# Designing an antibody Fv against a bacterial zinc-binding protein

The binder covered a mixed surface on its target, a bacterial zinc-binding protein: helices rich in charged side chains, a loop running into a strand with accessible backbone groups, and the C-terminal tail.

Target sequence: MLDAICLQPCLGINDNLTTIGRQACYAAHLRLGPDKSHLGCAPALYAEVEEDVDFVRNDWVIAVESCEKECANHLVEEKKGQVHATVRVDQFLQQAGFDVPSLPREHAPLTHPAVVAVADEIVRVAGELAGREAP

Starting antibody Fv: VH: EVQLQQSGPELVKPGASVKISCKASGYDFTLFKIHWVKQSHGKSLEWVGYTNTYNGYTGYNQKFKSKATLTLDNSSRTAYMELRSLTSEDSAVYYCVRFDESRSHKGTYYWGQGTTLTVSS VL: DIKMTQSPSSMYASLGERVTITCKASQGISLELSWFQQKPGKSPKTLIYRASQLADGVPSRFSGSGSGQDYSLTISSLEYEDMGIYYCLQDYLDPDTFGAGTKLELK

Predicted structure:
């Protein structure tokens, strides 16, 4: 049985890139399904809830970062987990031609074009990880 | 085939430094941390620390923080441990280890062959 | 630091005998425990990971069990090739810590 994928977002609030990143994780989770993916809960991971610690230590981890601070990467490292891929929402949306300052800050529907674009990237990265194996 | 190939044995004088290498092959180097373990007198095992090959982060056992420096060269798929201010208490066999933490992989852990360090006055 | 108390420190056993080695952690470690075997002059070899999972290529006579603070390794029927030193390791919290080892010798 292949390892599931933990989607670990930066859960900042009151910021457009964190809003888009968070919503993209939900959309990607729905597409991958609950048998193949988990939504990372940063407060639960910080509190060392056993299930959340298990996800970052034993499954594939995609960090979904909103900026260069990469808080999700740091939290996973602090909890003895391993990040296997990082999606930089800020860089990705800029490269895809979105007008970042105009993106919604407090809420975006899962159908928002920026959310869909980032979710597509998360799913693509998940597929790449599923194709990689350690011997 | 997965391999961790360590540098050869070292005979050094007290006060010197030594740098032990661990070259990885046969797998995606960035997916797994490289850990270092000290074995004293053929039995006592102590964890020294690790390097995260994905991001270069290092973690140390506090006991070894003033003794060891862990570094990485991704281009050559090599991890390094430098031990400084050597004393006879640093004489040991040192291992690099790739721990496989994945559920779906068979729990296989790969140990380097070991590097014997002898600190002799 | 989490202290791992491994028992016994050494033992003699006969071929075909059931052997049990234990490790007790100074706090709960949530199944984050591995067992290793080391033969003279060789690197350690992983037998069990996550308390009870058999590593690839390891004979089925080896098994692991336990939870919380108390863990054990069992060899159901000892074979000649099982001689060596056995270690447990917790990797639940930094620093990772090993048991002191159990030397297993043929009676």
């Amino acid at each position: 049985m292949l390892d599931a994928i933990c989607l670990q977002p930066c859960l900042g609030i009151n910021d457009n890139l964190t809003t888009i990143g968070r919503q993209a994780c939900y959309a990607a989770h729905l597409r991958l399904g609950p048998d193949k993916s988990h939504l990372g809960c940063a407060p639960a991971l910080y509190a060392e809830v056993e299930e959340d610690v298990d996800f970052v230590r034993n499954d594939w981890v995609i960090a979904v970062e909103s900026c260069e601070k990469e808080c999700a990467n740091h939290l996973v490292e602090e909890k003895k987990g391993q990040v296997h891929a990082t999606v930089r929402v800020d860089q990705f949306l800029q490269q895809a031609g979105f007008d970042v300052p105009s993106l919604p800050r407090e809420h975006a529907p899962l159908t928002h074009p920026a959310v869909v674009a980032v979710a597509d990237e998360i799913v693509r990265v998940a597929g790449e990880l599923a194709g990689r194996e350690a011997p | 085939e997965v391999q961790l190939q360590q540098s050869g044995p070292e005979l050094v004088k007290p006060g010197a430094s030594v740098k032990i290498s661990c070259k990885a092959s046969g797998y995606d180097f960035t997916l797994f941390k490289i850990h270092w373990v000290k074995q004293s007198h053929g039995k006592s095992l102590e964890w020294v620390g690790y390097t995260n090959t994905y991001n270069g982060y290092t973690g140390y056992n506090q006991k070894f923080k003033s003794k060891a420096t862990l570094t990485l060269d991704n281009s050559s798929r090599t991890a390094y441990m430098e031990l400084r201010s050597l004393t006879s208490e640093d004489s040991a066999v040192y291992y690099c280890v790739r721990f496989d933490e994945s559920r779906s992989h068979k729990g296989t852990y790969y140990w380097g062959q070991g590097t014997t360090l002898t600190v002799s006055s | 630091d989490i202290k791992m108390t491994q028992s016994p420190s050494s033992m003699y056993a006969s071929l075909g005998e059931r052997v049990t080695i234990t490790c007790k952690a100074s706090q709960g470690i949530s199944l984050e425990l591995s067992w290793f075997q080391q033969k003279p002059g060789k690197s350690p070899k992983t037998l069990i990971y996550r308390a009870s999972q058999l590593a690839d290529g390891v004979p089925s006579r080896f098994s692991g069990s336990g939870s919380g603070q108390d863990y054990s390794l069992t060899i159901s029927s000892l074979e000649y090739e099982d001689m060596g030193i056995y270690y447990c390791l917790q990797d639940y919290l930094d620093p990772d810590t090993f048991g002191a080892g159990t030397k297993l010798e043929l009676k």

Binder residues carry the prefix H: or L: for the heavy or light chain, and target residues carry none. Numbering runs sequentially along each chain.

In the starting model, CDR-H2 lay against E77 and the stretch from Q82 to T86, while CDR-H1 reached W60, H84 and R132. CDR-H3 met D54, D59 and both termini, and the light chain engaged D54, R57, N58 and K80. Every structure and effect described here was computed for the binding interface, not measured. Each variant was compared with the parent sequence, the best design up to that point.

## 1. H:K33Q/H:Y54H

With H:K33Q/H:Y54H, the predicted affinity for the target fell sharply. In the parent, H:K33 of CDR-H1 hydrogen-bonded to the G81 backbone and rested on Q82, while H:Y54 of CDR-H2 lay along V83 to A85 and hydrogen-bonded to T86. The variant could not be placed reliably on the target, so neither mutation could be singled out. The parent sequence was retained.

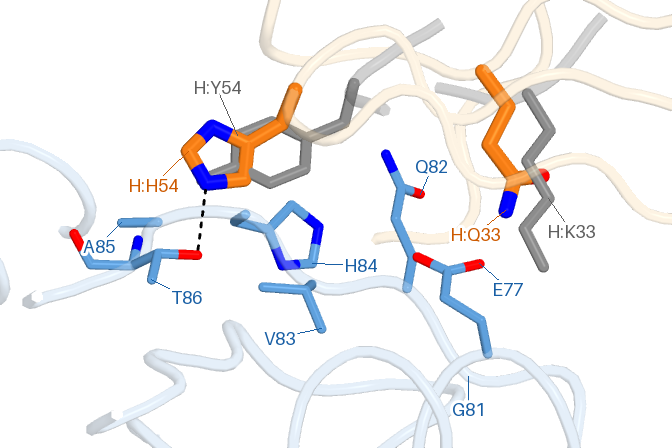
H:K33Q/H:Y54H near target E77 and G81 to T86, with old side chains gray, new ones orange and target residues blue. In every panel, a dashed line is a polar contact in that particular model; the description keeps to bonds found in a majority of the models.

## 2. H:Y50N/H:Y57F

Incorporating H:Y50N/H:Y57F left the computed affinity essentially unaltered. Both CDR-H2 tyrosines had leaned on E77, and H:Y50 had also hydrogen-bonded to it. The shorter asparagine hardly reached E77, but the phenylalanine spread over N73, H74 and E77, and H:K33 gained a salt bridge to E77. These gains may have offset the loss. Neither mutation was kept.

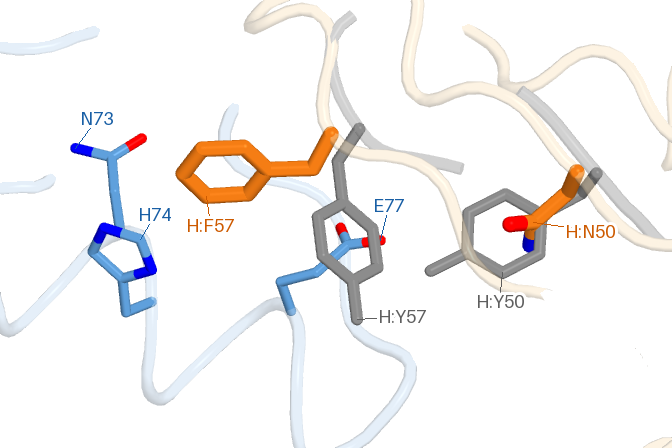
H:Y50N/H:Y57F beside target N73, H74 and E77.

## 3. H:Y54H/H:E101R

With H:Y54H/H:E101R in place, modelled binding was stronger than for the parent sequence. Histidine, a smaller ring that can also hydrogen-bond, preserved the packing against V83 and A85 and the bond to the T86 side chain, but gave up H84 and the T86 backbone. In CDR-H3, H:E101 had only grazed R57 and N58, and the arginine only grazed N58.

Elsewhere, H:K33 gained a salt bridge to E77, while H:V2, H:F32 and H:S102 lost contacts with the target's termini. The contacts did not reveal which mutation helped. Both were carried forward.

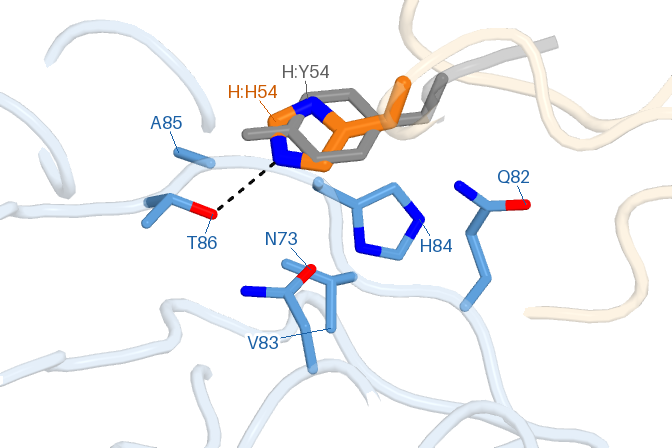
H:Y54H with target N73 and Q82 to T86.

## 4. L:R50L

I'd call L:R50L neutral for predicted binding. The CDR-L2 arginine had formed a salt bridge with D54, whereas the uncharged leucine merely brushed N58. H:S104 also lost its hydrogen bond to D3. The salt bridge apparently contributed little, as often happens when water competes for charged groups. The parent sequence stayed unchanged.

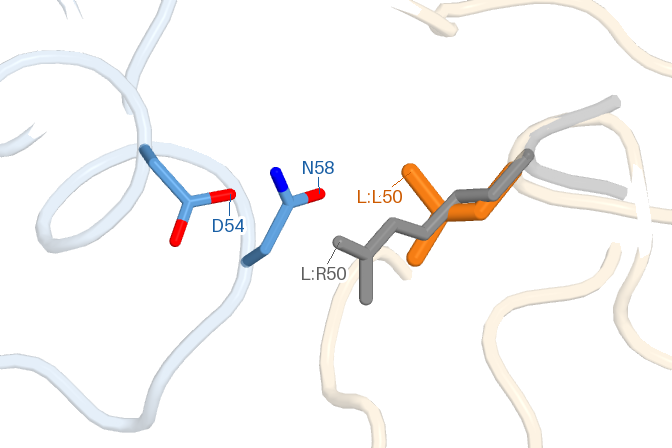
L:R50L near target D54 and N58.

## 5. H:K33Q

With H:K33Q, the predicted affinity rose. Glutamine stayed against Q82 but gave up the lysine's salt bridge to E77 and the hydrogen bonds to G81 and Q82. Meanwhile, H:N52 exchanged its bond to Q82 for one to the V83 backbone, H:H54 gained contact with H84 and the T86 backbone, and H:L31 left H84. A closer fit of CDR-H2 to the target's backbone may have outweighed the lost charge pair.

The mutation was kept. This design differed from variant 1 only by H:E101R, so that substitution mattered in this background, although its sparse contacts did not explain why.

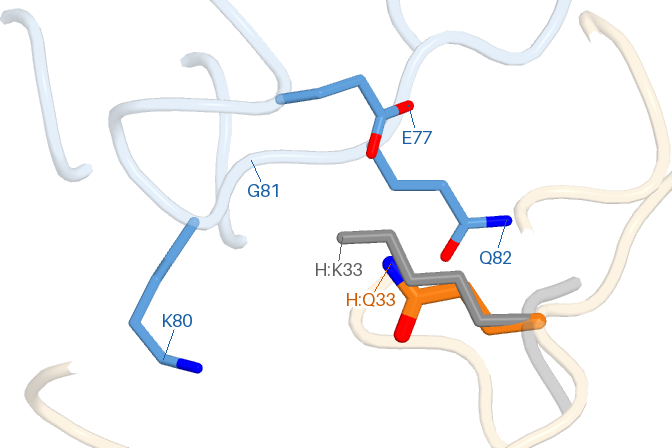
H:K33Q among target E77, K80, G81 and Q82.

## 6. H:N55E

Incorporating H:N55E greatly reduced the expected affinity. The CDR-H2 asparagine had hydrogen-bonded to N73, and the variant yielded no dependable bound structure. Glutamate is longer, cannot donate a side-chain hydrogen bond, and would have brought negative charge near E77, any of which might have disrupted the fit. It was discarded.

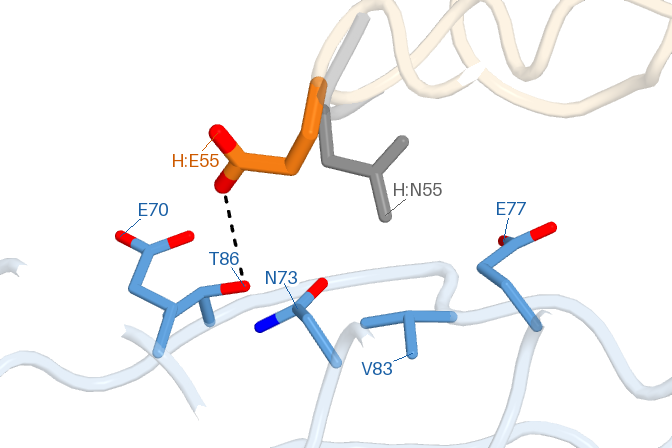
H:N55E with target E70, N73, E77, V83 and T86.

## 7. H:H54Y/H:H105P/L:L93S

With H:H54Y/H:H105P/L:L93S in place, computed binding was far weaker than for the parent sequence. H:H54 had packed and hydrogen-bonded along V83 to T86, H:H105 of CDR-H3 had touched W60 and A134, and L:L93 of CDR-L3 had skimmed K80. The new complex was too uncertain to interpret. Proline could have distorted CDR-H3, or the larger tyrosine could have fitted less well, but the effects were inseparable. All were dropped.

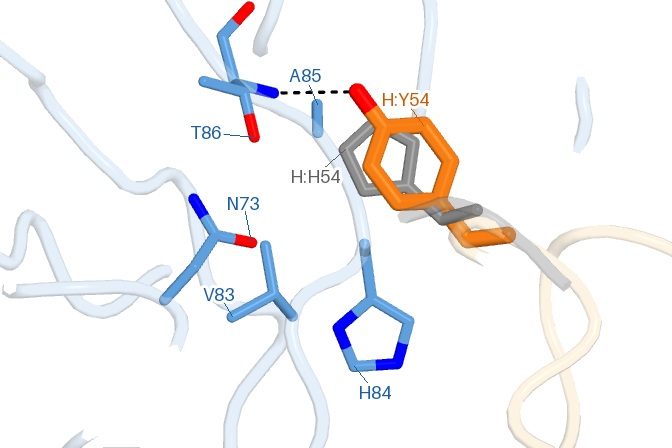
H:H54Y beside target N73 and V83 to T86.

## 8. L:L93H

I'd rate L:L93H as neutral for modelled binding. Histidine, like leucine, made only glancing contact with K80, suggesting that this side chain contributed little. The neighbouring L:D94 lost its salt bridge to K80, while H:T30 gained a hydrogen bond to R132. The parent sequence was retained.

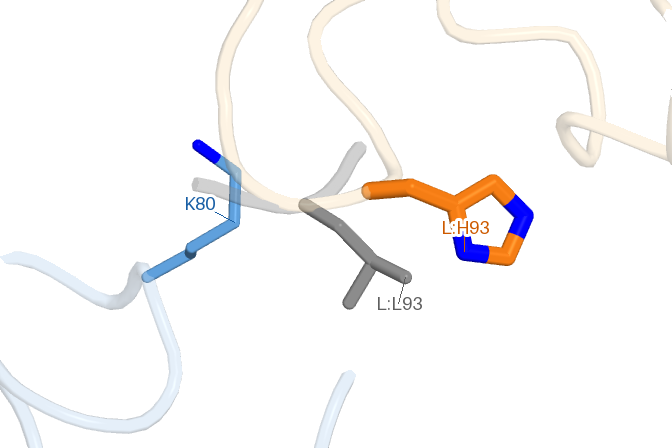
L:L93H next to target K80.

## 9. H:D100G/L:E32Y/L:L93S

With H:D100G/L:E32Y/L:L93S, the computed affinity rose. In CDR-L1, L:E32 had made no consistent contact, whereas tyrosine hydrogen-bonded to D54 and N58 and packed against R57. In CDR-H3, glycine gave up the hydrogen bond from H:D100 to H84 and scarcely reached Q82. L:S93 remained marginal to K80, and H:R101 no longer sat close to the similarly charged R57.

Tyrosine offered a plausible explanation, since it replaced a negative charge near D54 with a ring and a hydroxyl group. It was never tested alone, however, and all three mutations entered the parent sequence together.

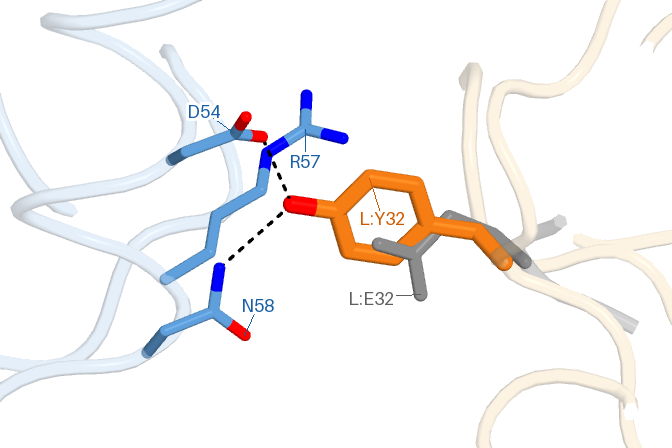
L:E32Y with target D54, R57 and N58.

## 10. H:Y57V

Incorporating H:Y57V reduced the predicted affinity. The CDR-H2 tyrosine had spanned H74 and E77 on a target helix, while valine reached only E77. Phenylalanine had covered both in variant 2, so the breadth of an aromatic ring probably mattered more than the hydroxyl. Tyrosine stayed.

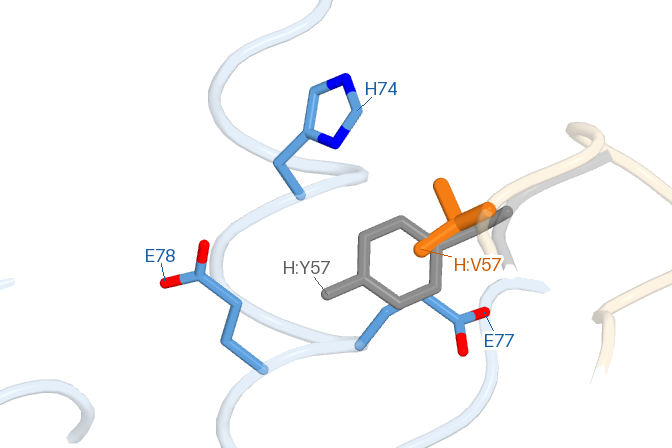
H:Y57V against target H74, E77 and E78.

## 11. H:L31H/H:H54Y/H:S104Y

With H:L31H/H:H54Y/H:S104Y in place, predicted binding was much weaker than for the parent sequence, and the binder shifted on the target. In CDR-H1, H:L31 had contacted W60, Q82 and R132, whereas histidine met D3, N58, W60 and H84. H:Y54 settled on Q82 and H84, abandoning V83, A85 and T86. In CDR-H3, H:Y104 reached M1 and P135, where serine had lacked a regular partner.

H:Q33 also lost its packing against Q82, and H:N52 its packing against E77 and its bond to V83. The new contacts seemingly could not make up for displacing CDR-H2. None of the mutations was kept.

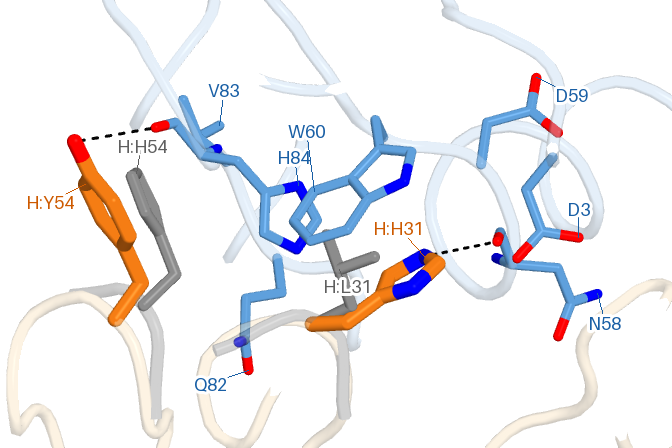
H:L31H/H:H54Y, with the old binder overlaid on the new pose, near target D3, N58, W60, Q82 and H84.

## 12. H:K106T

I'd call H:K106T neutral for expected binding. The CDR-H3 lysine had only brushed N58, and threonine made no lasting contact, so there was probably little to lose. The parent sequence stood.

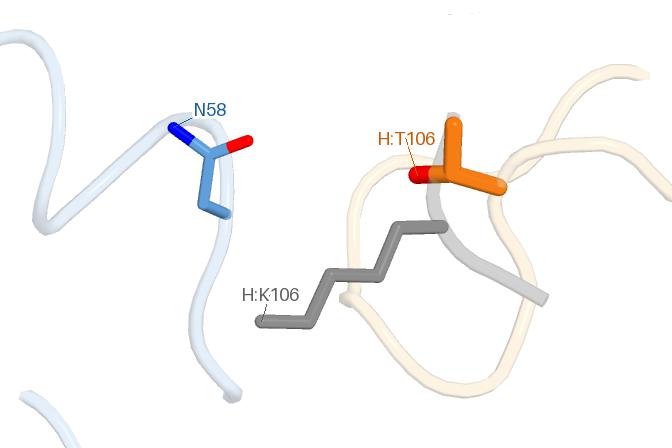
H:K106T near target N58.

## 13. H:T53P

With H:T53P, the modelled affinity rose. Neither residue made persistent contact with the target from this CDR-H2 position. Elsewhere, H:D28 gained packing against R132 and H:L31 lost it against W60, which did not clearly explain the gain. Proline restricts the backbone and may have steadied the loop between H:N52 and H:H54. It was carried forward.

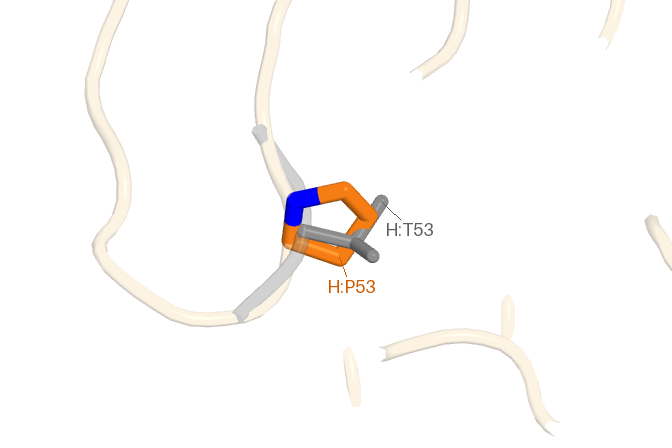
H:T53P, with no target residue close enough to be drawn.

## 14. H:Y50G

Incorporating H:Y50G did not appreciably alter the predicted affinity. Removing this CDR-H2 side chain abolished its hydrogen bond to E77, while H:L31 regained W60 and H:Y57 reached E78. As in variant 2, the bond appeared dispensable. The mutation was not adopted.

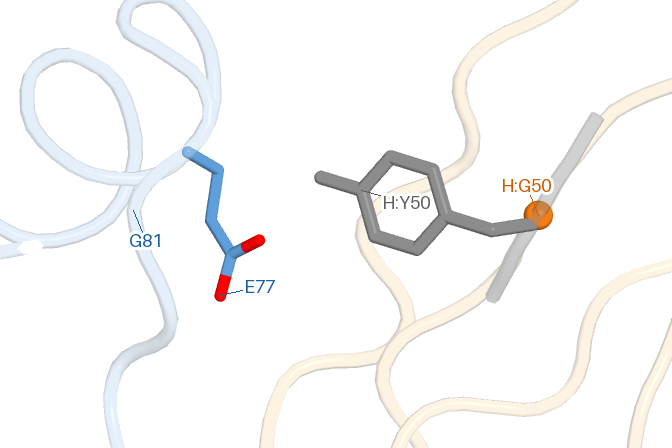
H:Y50G near target E77 and G81.

## The resulting design

Variant 13 was the best overall, with far stronger predicted binding than the starting Fv and a confidently modelled interface. It carried H:K33Q/H:T53P/H:Y54H/H:D100G/H:E101R/L:E32Y/L:L93S.

Final sequence: VH: EVQLQQSGPELVKPGASVKISCKASGYDFTLFQIHWVKQSHGKSLEWVGYTNPHNGYTGYNQKFKSKATLTLDNSSRTAYMELRSLTSEDSAVYYCVRFGRSRSHKGTYYWGQGTTLTVSS VL: DIKMTQSPSSMYASLGERVTITCKASQGISLYLSWFQQKPGKSPKTLIYRASQLADGVPSRFSGSGSGQDYSLTISSLEYEDMGIYYCLQDYSDPDTFGAGTKLELK

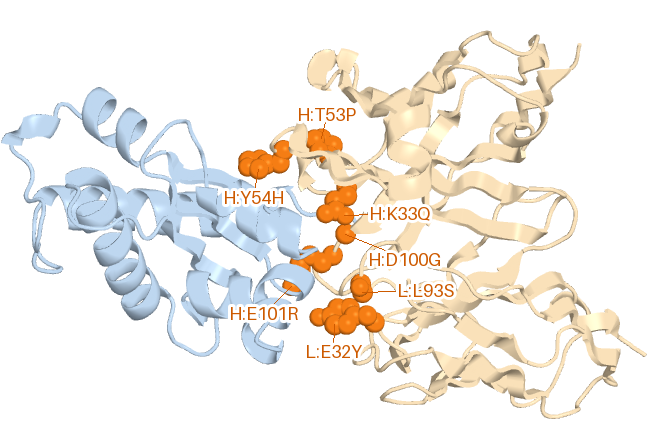
The whole final complex, with the target pale blue, the binder pale orange and side chains that differ from the start as orange spheres.

## What this target wants from a binder

The predictions favored a CDR-H2 fitted closely to the N73 to E77 helix and the V83 to T86 stretch. That meant neutral hydrogen-bonding side chains at H:N52 and H:N55, proline at H:P53, a compact polar ring at H:H54 and a broad aromatic one at H:Y57. Beside Q82, glutamine was preferred to lysine at H:Q33 once H:H54 and H:R101 were present.

Around this core, the favored model placed H:D28 and H:L31 against R132, the acidic L:D94 and L:D96 against K80, and the ring and hydroxyl of L:Y32 across D54, R57 and N58, although none of these was tested alone. H:Y50, H:K106, L:R50 and L:L93 tolerated single substitutions, even when a hydrogen bond or salt bridge disappeared.

The predictions argued against glutamate in place of H:N55, a small branched side chain in place of H:Y57, and combinations that pulled CDR-H2 away from T86, even when they added contacts elsewhere.